Client: Which surface does the binder cover? The target is UPF0310 protein SAMN05444679_12085, from Pseudomonadota: MNRRNWIAIASAEHARRGRDHAGLGFMQVGHGKLAPLRRLAPGDRVAYYAPATVLHGTDKLQSFVSIGVVQKGEPYEADMGGGFVAWRRDVGYVAAQEAPILPLIDHLDFVEDPKRWGYKLRFGLLEVSDHDIHLIAGAMNASIRALDL

The starting design is: MSEETIREILEILEEIRRNPVLREALKDPEIREAAEEAERAASDPNATAIEIIFAFDDLQRHLAFLFRYGGEGDDDSPEAKIILRMIRVLRENQ

Co-folded model of the target and the binder:
């Protein structure tokens, strides 16, 4: 079994747009770059962490806003207008509640120093353990069965 | 991108090197690389505005783990004010 688990980082506005997309949801990473999306495989789980409500926002939302399963297919280009291309993958987002990260800090495997818990989240896409994705799914009231956990 | 914005970016980079907390963060090789790339881009007369902004945003994200991406950092501290100033520049140029 080679299914992996990921935290992706984006503003809530951006993550919610991919979650709430008409039809199948999508994800973008690193300003629409392809290379990070190639690390993901169909069946992987992805949870979005949003530090703020909007890009470069000054609020401390600090919450998981979506969780889902990477769908079959390769990364594909999306026309953002004016010839600008952003790369996407399709994600089957599951029903979930947005949930703050702070209550989870002491229990997350990826957090090595609780006083600097966001250290690894600065990279934009982070692989996490099965334990961590279970904690996140639980906090979000997401179906363990829907995530194939 | 205006010459004034580029000057402000370079001023912020210098303030980062002088701030005791942020200077200590630069001992991390990944954070130091982000700072060097931001300075290279802002100092390069051939760099596009997009290249400069992406490099500066990458540095901001590497430093913001102190309080924005997660941490116990003091929002009123001198280092937090430098990071908020970076965020303002990024917002005004997105």
């Amino acid at each position: 079994m080679n299914r992996r688990n990921w935290i992706a980082i984006a503003s809530a506005e951006h993550a919610r747009r991919g979650r709430d997309h008409a039809g199948l949801g999508f994800m973008q990473v690193g300003h629409g770059k392809l290379a990070p999306l190639r690390r993901l495989a169909p069946g992987d789980r992805v949870a979005y962490y949003a530090p703020a409500t909007v890009l470069h926002g000054t609020d401390k939302l600090q919450s998981f806003v979506s969780i889902g399963v990477v769908q079959k297919g390769e990364p594909y280009e999306a026309d953002m207008g004016g010839g600008f291309v952003a790369w996407r993958r399709d994600v089957g987002y599951v029903a979930a509640q947005e949930a703050p990260i702070l209550p989870l800090i002491d229990h997350l495997d990826f957090v090595e120093d609780p006083k600097r818990w966001g250290y690894k989240l600065r990279f934009g896409l982070l692989e996490v353990s099965d334990h961590d994705i279970h904690l996140i799914a639980g906090a979000m009231n997401a179906s363990i069965r829907a995530l194939d956990l | 991108m205006s010459e004034e914005t580029i000057r402000e970016i370079l001023e912020i980079l210098e303030e980062i090197r002088r701030n005791p907390v942020l200077r200590e963060a630069l001992k991390d090789p990944e954070i130091r690389e982000a700072a060097e790339e931001a300075e290279r881009a802002a100092s390069d007369p051939n760099a596009t505005a997009i290249e400069i902004i992406f490099a500066f945003d990458d540095l901001q994200r590497h430093l913001a783990f102190l309080f924005r991406y997660g941490g116990e950092g003091d929002d009123d501290s001198p280092e937090a004010k430098i990071i908020l100033r970076m965020i303002r520049v990024l917002r005004e140029n997105q």

Consultant: It covers the target's loops around H31 and H56, strand residues I9, Y49 and Q62, and the helical stretch from W117 to F123. The structures are computed, and every outcome is a computational prediction of binding, not an experimental measurement. Each design is compared with the reference, the best so far, initially the starting design.

Client: Binder R68, in helix 4, lies against target T58 and hydrogen-bonds to its backbone. What does R68Q do?

Consultant: It ranks lower. Glutamine is shorter and uncharged, but without a reliable model of the complex, the cause stays open.

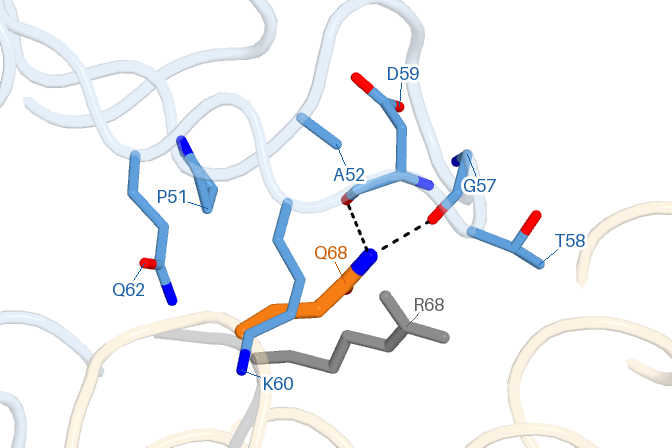
R68Q near target T58 and K60, with the old side chain gray, the new orange and target residues blue. Each close-up shows one of several predicted models, with close polar atoms joined by dashes; the description keeps to bonds found in a majority of the models.

Client: Binder D57, also in helix 4, hydrogen-bonds to target H31 and H56. How about D57Q?

Consultant: The calculation disfavors it, and the binder's placement is uncertain. A short carboxylate may suit these histidines better than a longer, neutral amide.

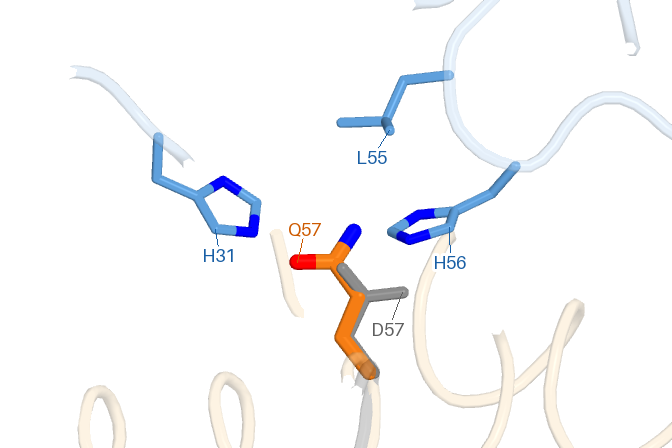
D57Q, overlaid on the reference pose, near target H31 and H56.

Client: And G70M? This binder loop glycine makes a backbone hydrogen bond with target G118.

Consultant: It scores below the reference, with no dependable arrangement. Such a close backbone approach may require glycine's flexibility and small size.

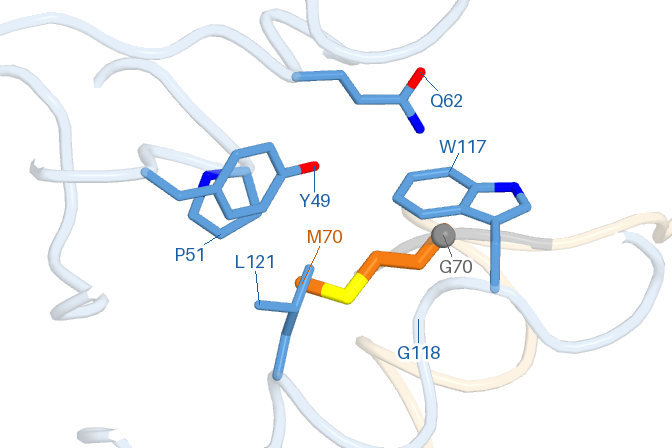
G70M near target W117, G118 and L121.

Client: What if binder D57, bonded to those histidines, becomes leucine, D57L?

Consultant: That ranks lower and leaves the docking unclear. Leucine's side chain cannot hydrogen-bond, a plausible cost here.

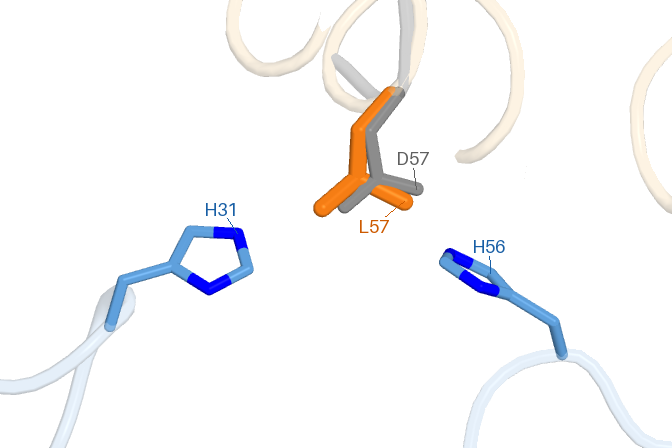
D57L, overlaid on the reference pose, near target H31 and H56.

Client: Binder L90, in helix 5, rests against target H56. What about L90I?

Consultant: It is disfavored, and no convincing complex emerges. Branching nearer the backbone may spoil the fit or strain the helix.

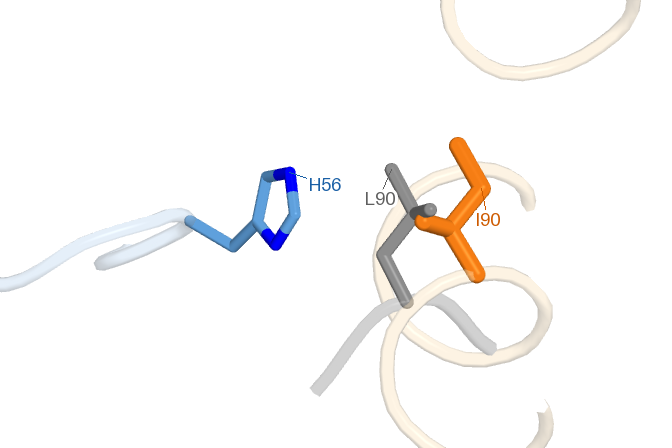
L90I beside target H56.

Client: Binder R61, in helix 4, only grazes target R122. How does R61M fare?

Consultant: It ranks far higher and becomes the reference. M61 still only grazes R122, so relief of repulsion between positive charges is a possible reason. Binder I31 and H62 gain contact with target Y119, and binder F65 with target I9, although binder D28 loses its salt bridge to target R122.

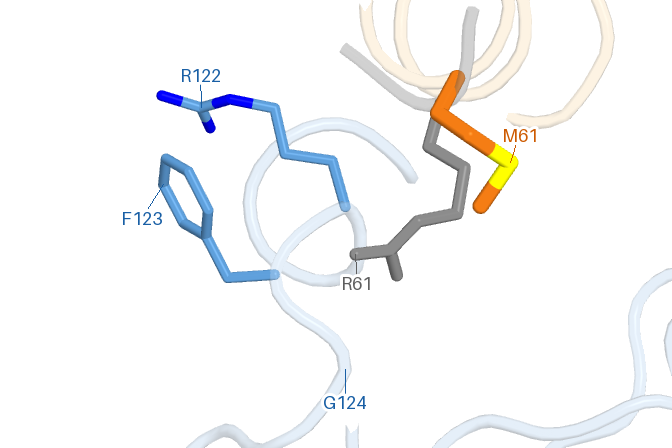
R61M near target R122 and F123.

Client: Binder loop residue Y69 leans on target P51. What happens with Y69W?

Consultant: It scores far below the reference. W69 keeps that contact and adds backbone hydrogen bonds to target Y49 and Q62, but binder I31 and H62 lose target Y119. The larger ring may shift the binder.

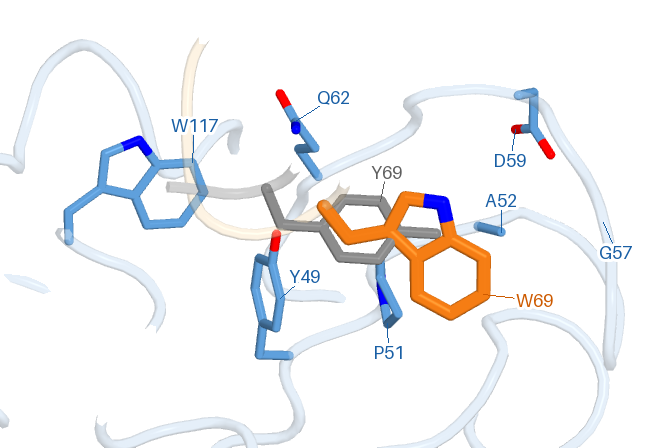
Y69W near target Y49, P51 and Q62.

Client: Binder H62, in helix 4, sits against target Y119 and R122. And H62L?

Consultant: The calculation strongly disfavors it. Leucine touches R122 and target F123 but leaves Y119. Histidine's compact, polar ring may fit this spot better.

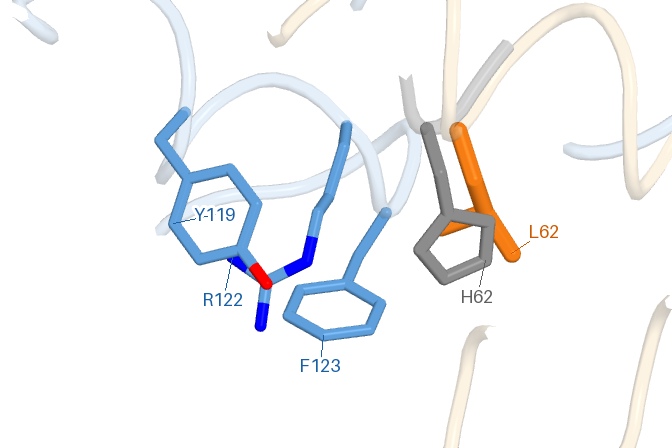
H62L near target Y119, R122 and F123.

Client: Binder Q60, in helix 4, just brushes target H56. What does Q60R give?

Consultant: A much lower rank and no trustworthy placement. Arginine's broad tip might be hard to accommodate there.

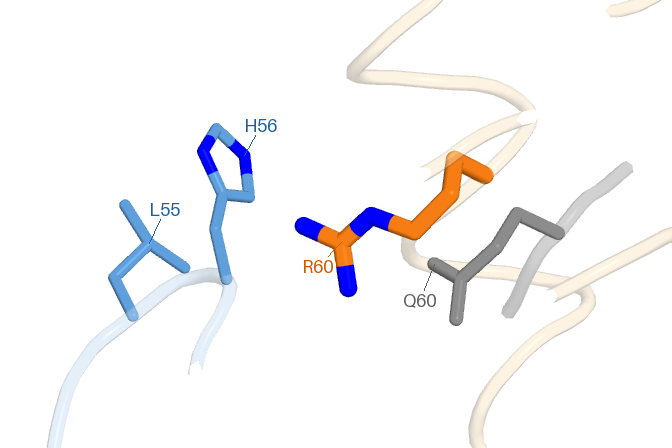
Q60R near target L55 and H56.

Client: In the reference, binder D57 hydrogen-bonds to target H56. How about D57S?

Consultant: It scores far below, with the docking unresolved. Glutamine, leucine and serine all remove the negative charge, suggesting that the carboxylate matters.

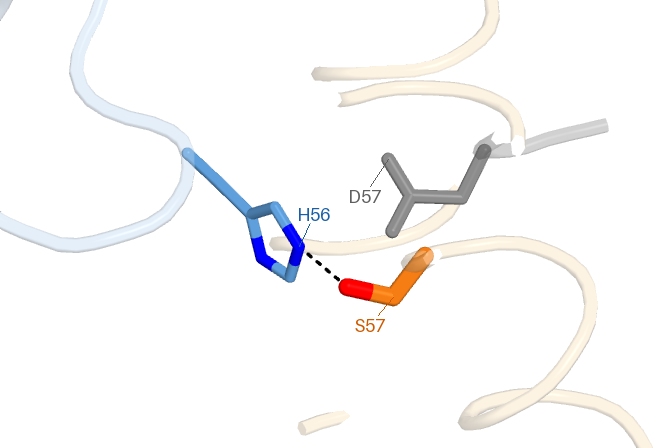
D57S beside target H56.

Client: Binder R91, in helix 5, now lightly touches target H56 and T58. What of R91E?

Consultant: It ranks far lower, and the modelled complex is unreliable. Glutamate may be a poor neighbor for the loop's backbone carbonyls, to which arginine can donate hydrogen bonds.

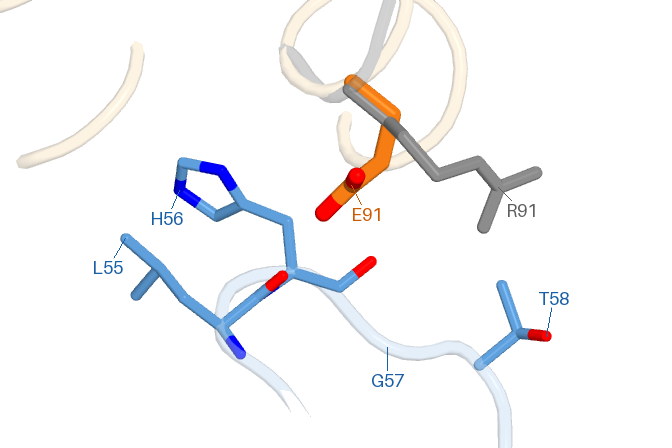
R91E, overlaid on the reference pose, near target H56 and T58.

Client: Binder loop residue D28 makes only slight contact with target Y119. And D28M?

Consultant: It scores about level, so the reference stays. Methionine settles against Y119, which also gains contacts from binder E30 and F65, yet these bring no clear predicted benefit.

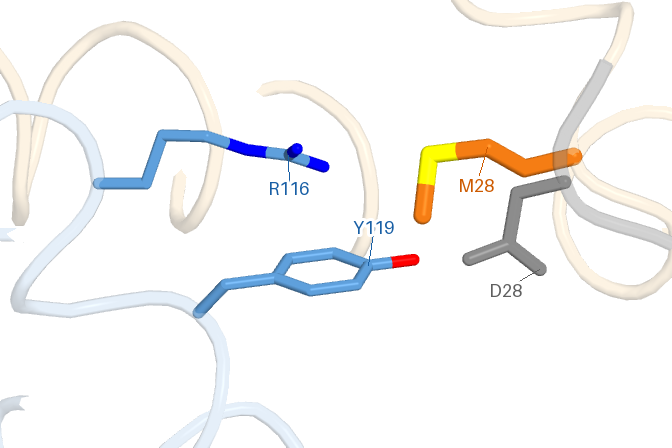
D28M near target R116 and Y119.

Client: What about H62W with L84Q? Binder H62 contacts target Y119 and R122, while binder L84, in helix 5, contacts target T58.

Consultant: The pair is strongly disfavored and yields no credible arrangement. Tryptophan may crowd its site, or glutamine may weaken a nonpolar contact; their effects cannot be separated.

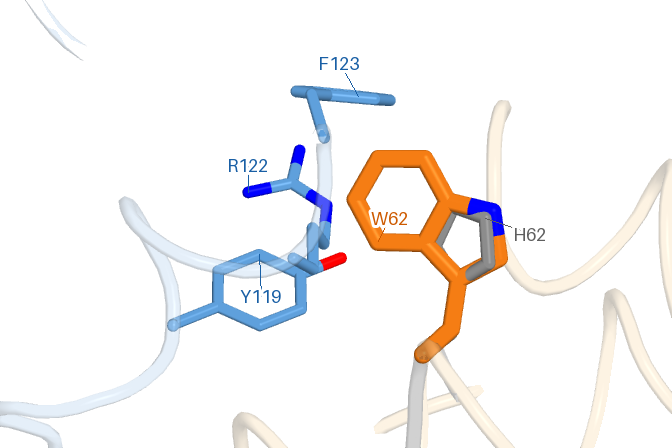
H62W, overlaid on the reference pose, near target Y119, R122 and F123.

Client: Binder R68 now hydrogen-bonds to the target's T58 backbone and lies along target K60. What does R68V do?

Consultant: It scores far above the reference and replaces it, keeping R61M. V68 hydrogen-bonds through its backbone to target K60. Glutamine also removed the charge, on the starting design, and ranked lower, so valine's compact, nonpolar shape may be what helps.

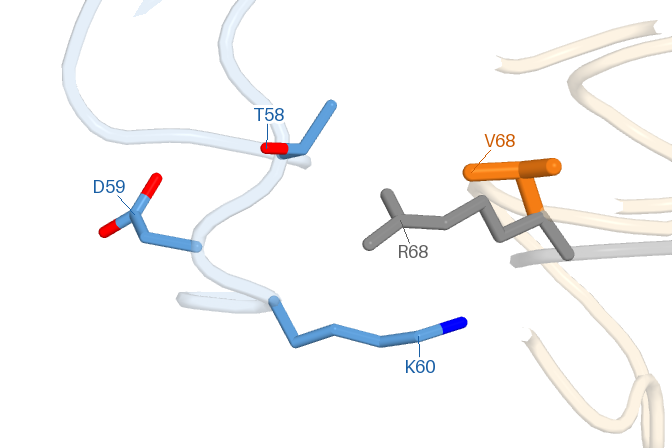
R68V near target T58, D59 and K60.

Client: Binder E30, in helix 3, forms a salt bridge with target R122, and binder Q60 skims target H56. How do E30A and Q60K fare together?

Consultant: They rank higher, and both join the reference. A30 touches target F123, and the binder's new K60 hydrogen-bonds to target H56, perhaps fitting where arginine's broader tip does not. Binder D28 regains its salt bridge to target R122, and binder D58 forms one with target K33, while binder D57 loses its hydrogen bond to H56. Neither substitution can be credited alone.

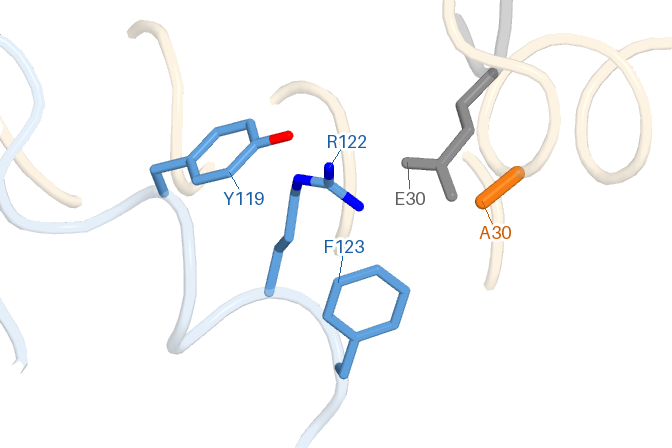
E30A near target Y119, R122 and F123.

Client: Binder L66, in helix 4, nestles against target Y119. What about L66Y?

Consultant: The calculation disfavors it. Tyrosine keeps Y119 and reaches target R116, and binder loop residues 69 and 70 gain backbone hydrogen bonds, but binder V68 loses its bond to target K60. The extra bulk may displace that segment.

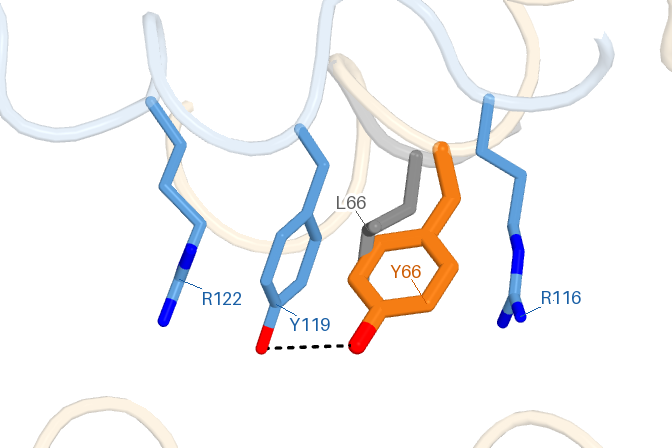
L66Y near target R116, Y119 and R122.

Client: Binder L90 still meets target H56. And L90Y?

Consultant: It ranks lower. Tyrosine retains H56, but despite new contacts elsewhere, binder D28, A30 and F54 lose target R122, F123 and H31, respectively. Taken with the isoleucine result, this suggests that leucine's particular shape fits best.

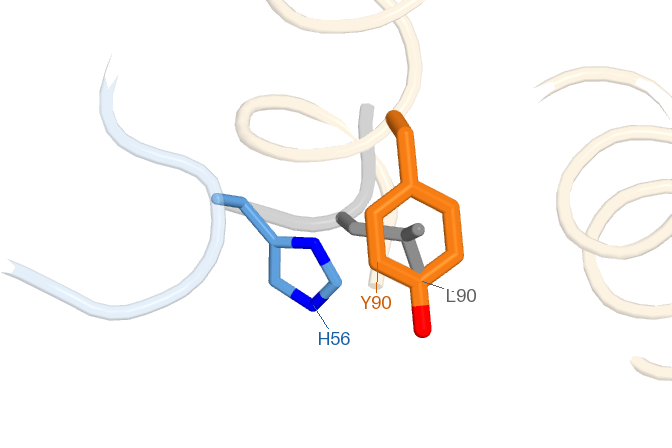
L90Y beside target H56.

Client: Binder R91 now hydrogen-bonds to the backbone of target H56. What does R91V give?

Consultant: It scores below the reference. Valine scarcely reaches H56 and, like glutamate, lacks a side-chain donor, which probably costs it that bond.

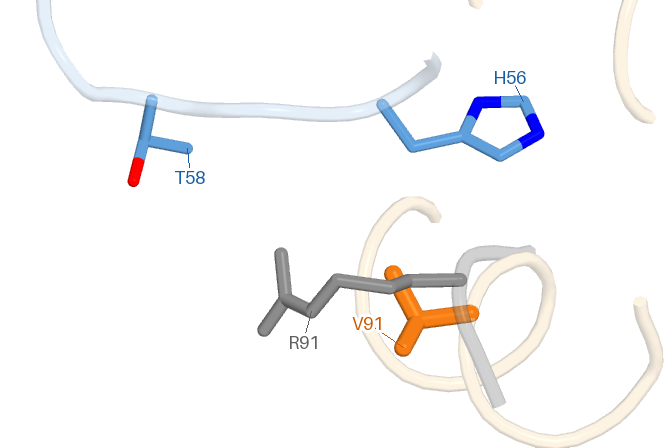
R91V near target H56 and T58.

Client: Which design is best overall?

Consultant: The one carrying E30A, Q60K, R61M and R68V. It ranks far above the start, and its interface is predicted with confidence. Its sequence is: MSEETIREILEILEEIRRNPVLREALKDPAIREAAEEAERAASDPNATAIEIIFAFDDLKMHLAFLFVYGGEGDDDSPEAKIILRMIRVLRENQ

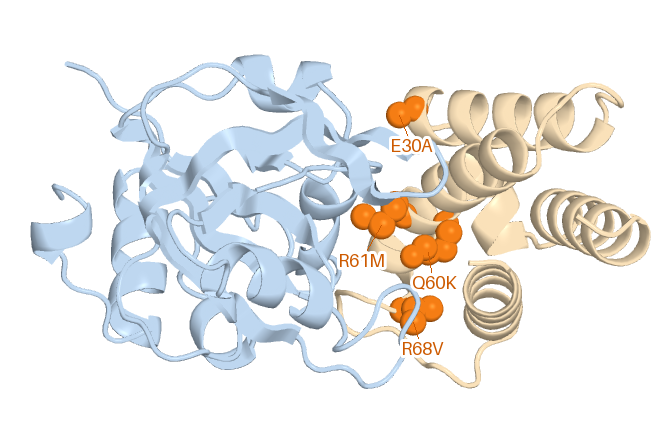
The final complex, with the target pale blue, the binder pale orange and side chains changed from the start as orange spheres.

Client: So what does this target want from a binder?

Consultant: The predictions favor surrounding target H56 with aspartate at binder position 57, leucine at 90 and a long hydrogen-bond donor, arginine, at 91. Lysine at 60 is favored alongside alanine at 30.

Binder F65 supplies an aromatic ring against target I9, Y49, P51 and the 118–122 stretch, though it is never varied. Nearby, the calculation prefers histidine at binder position 62, leucine at 66, tyrosine at 69 and glycine at 70. Acidic binder residues D28, D58 and D75 pair with target R122, K33 and K60, respectively, although position 28 tolerates methionine in an earlier reference.

Near target R122 and K60, the predictions favor nonpolar methionine at binder position 61 and valine at 68 over arginine. They argue against arginine at 60, bulkier residues at 66, 69, 70 and 90, and removing the charges at 57 and 91. Added contacts alone do not ensure stronger predicted binding.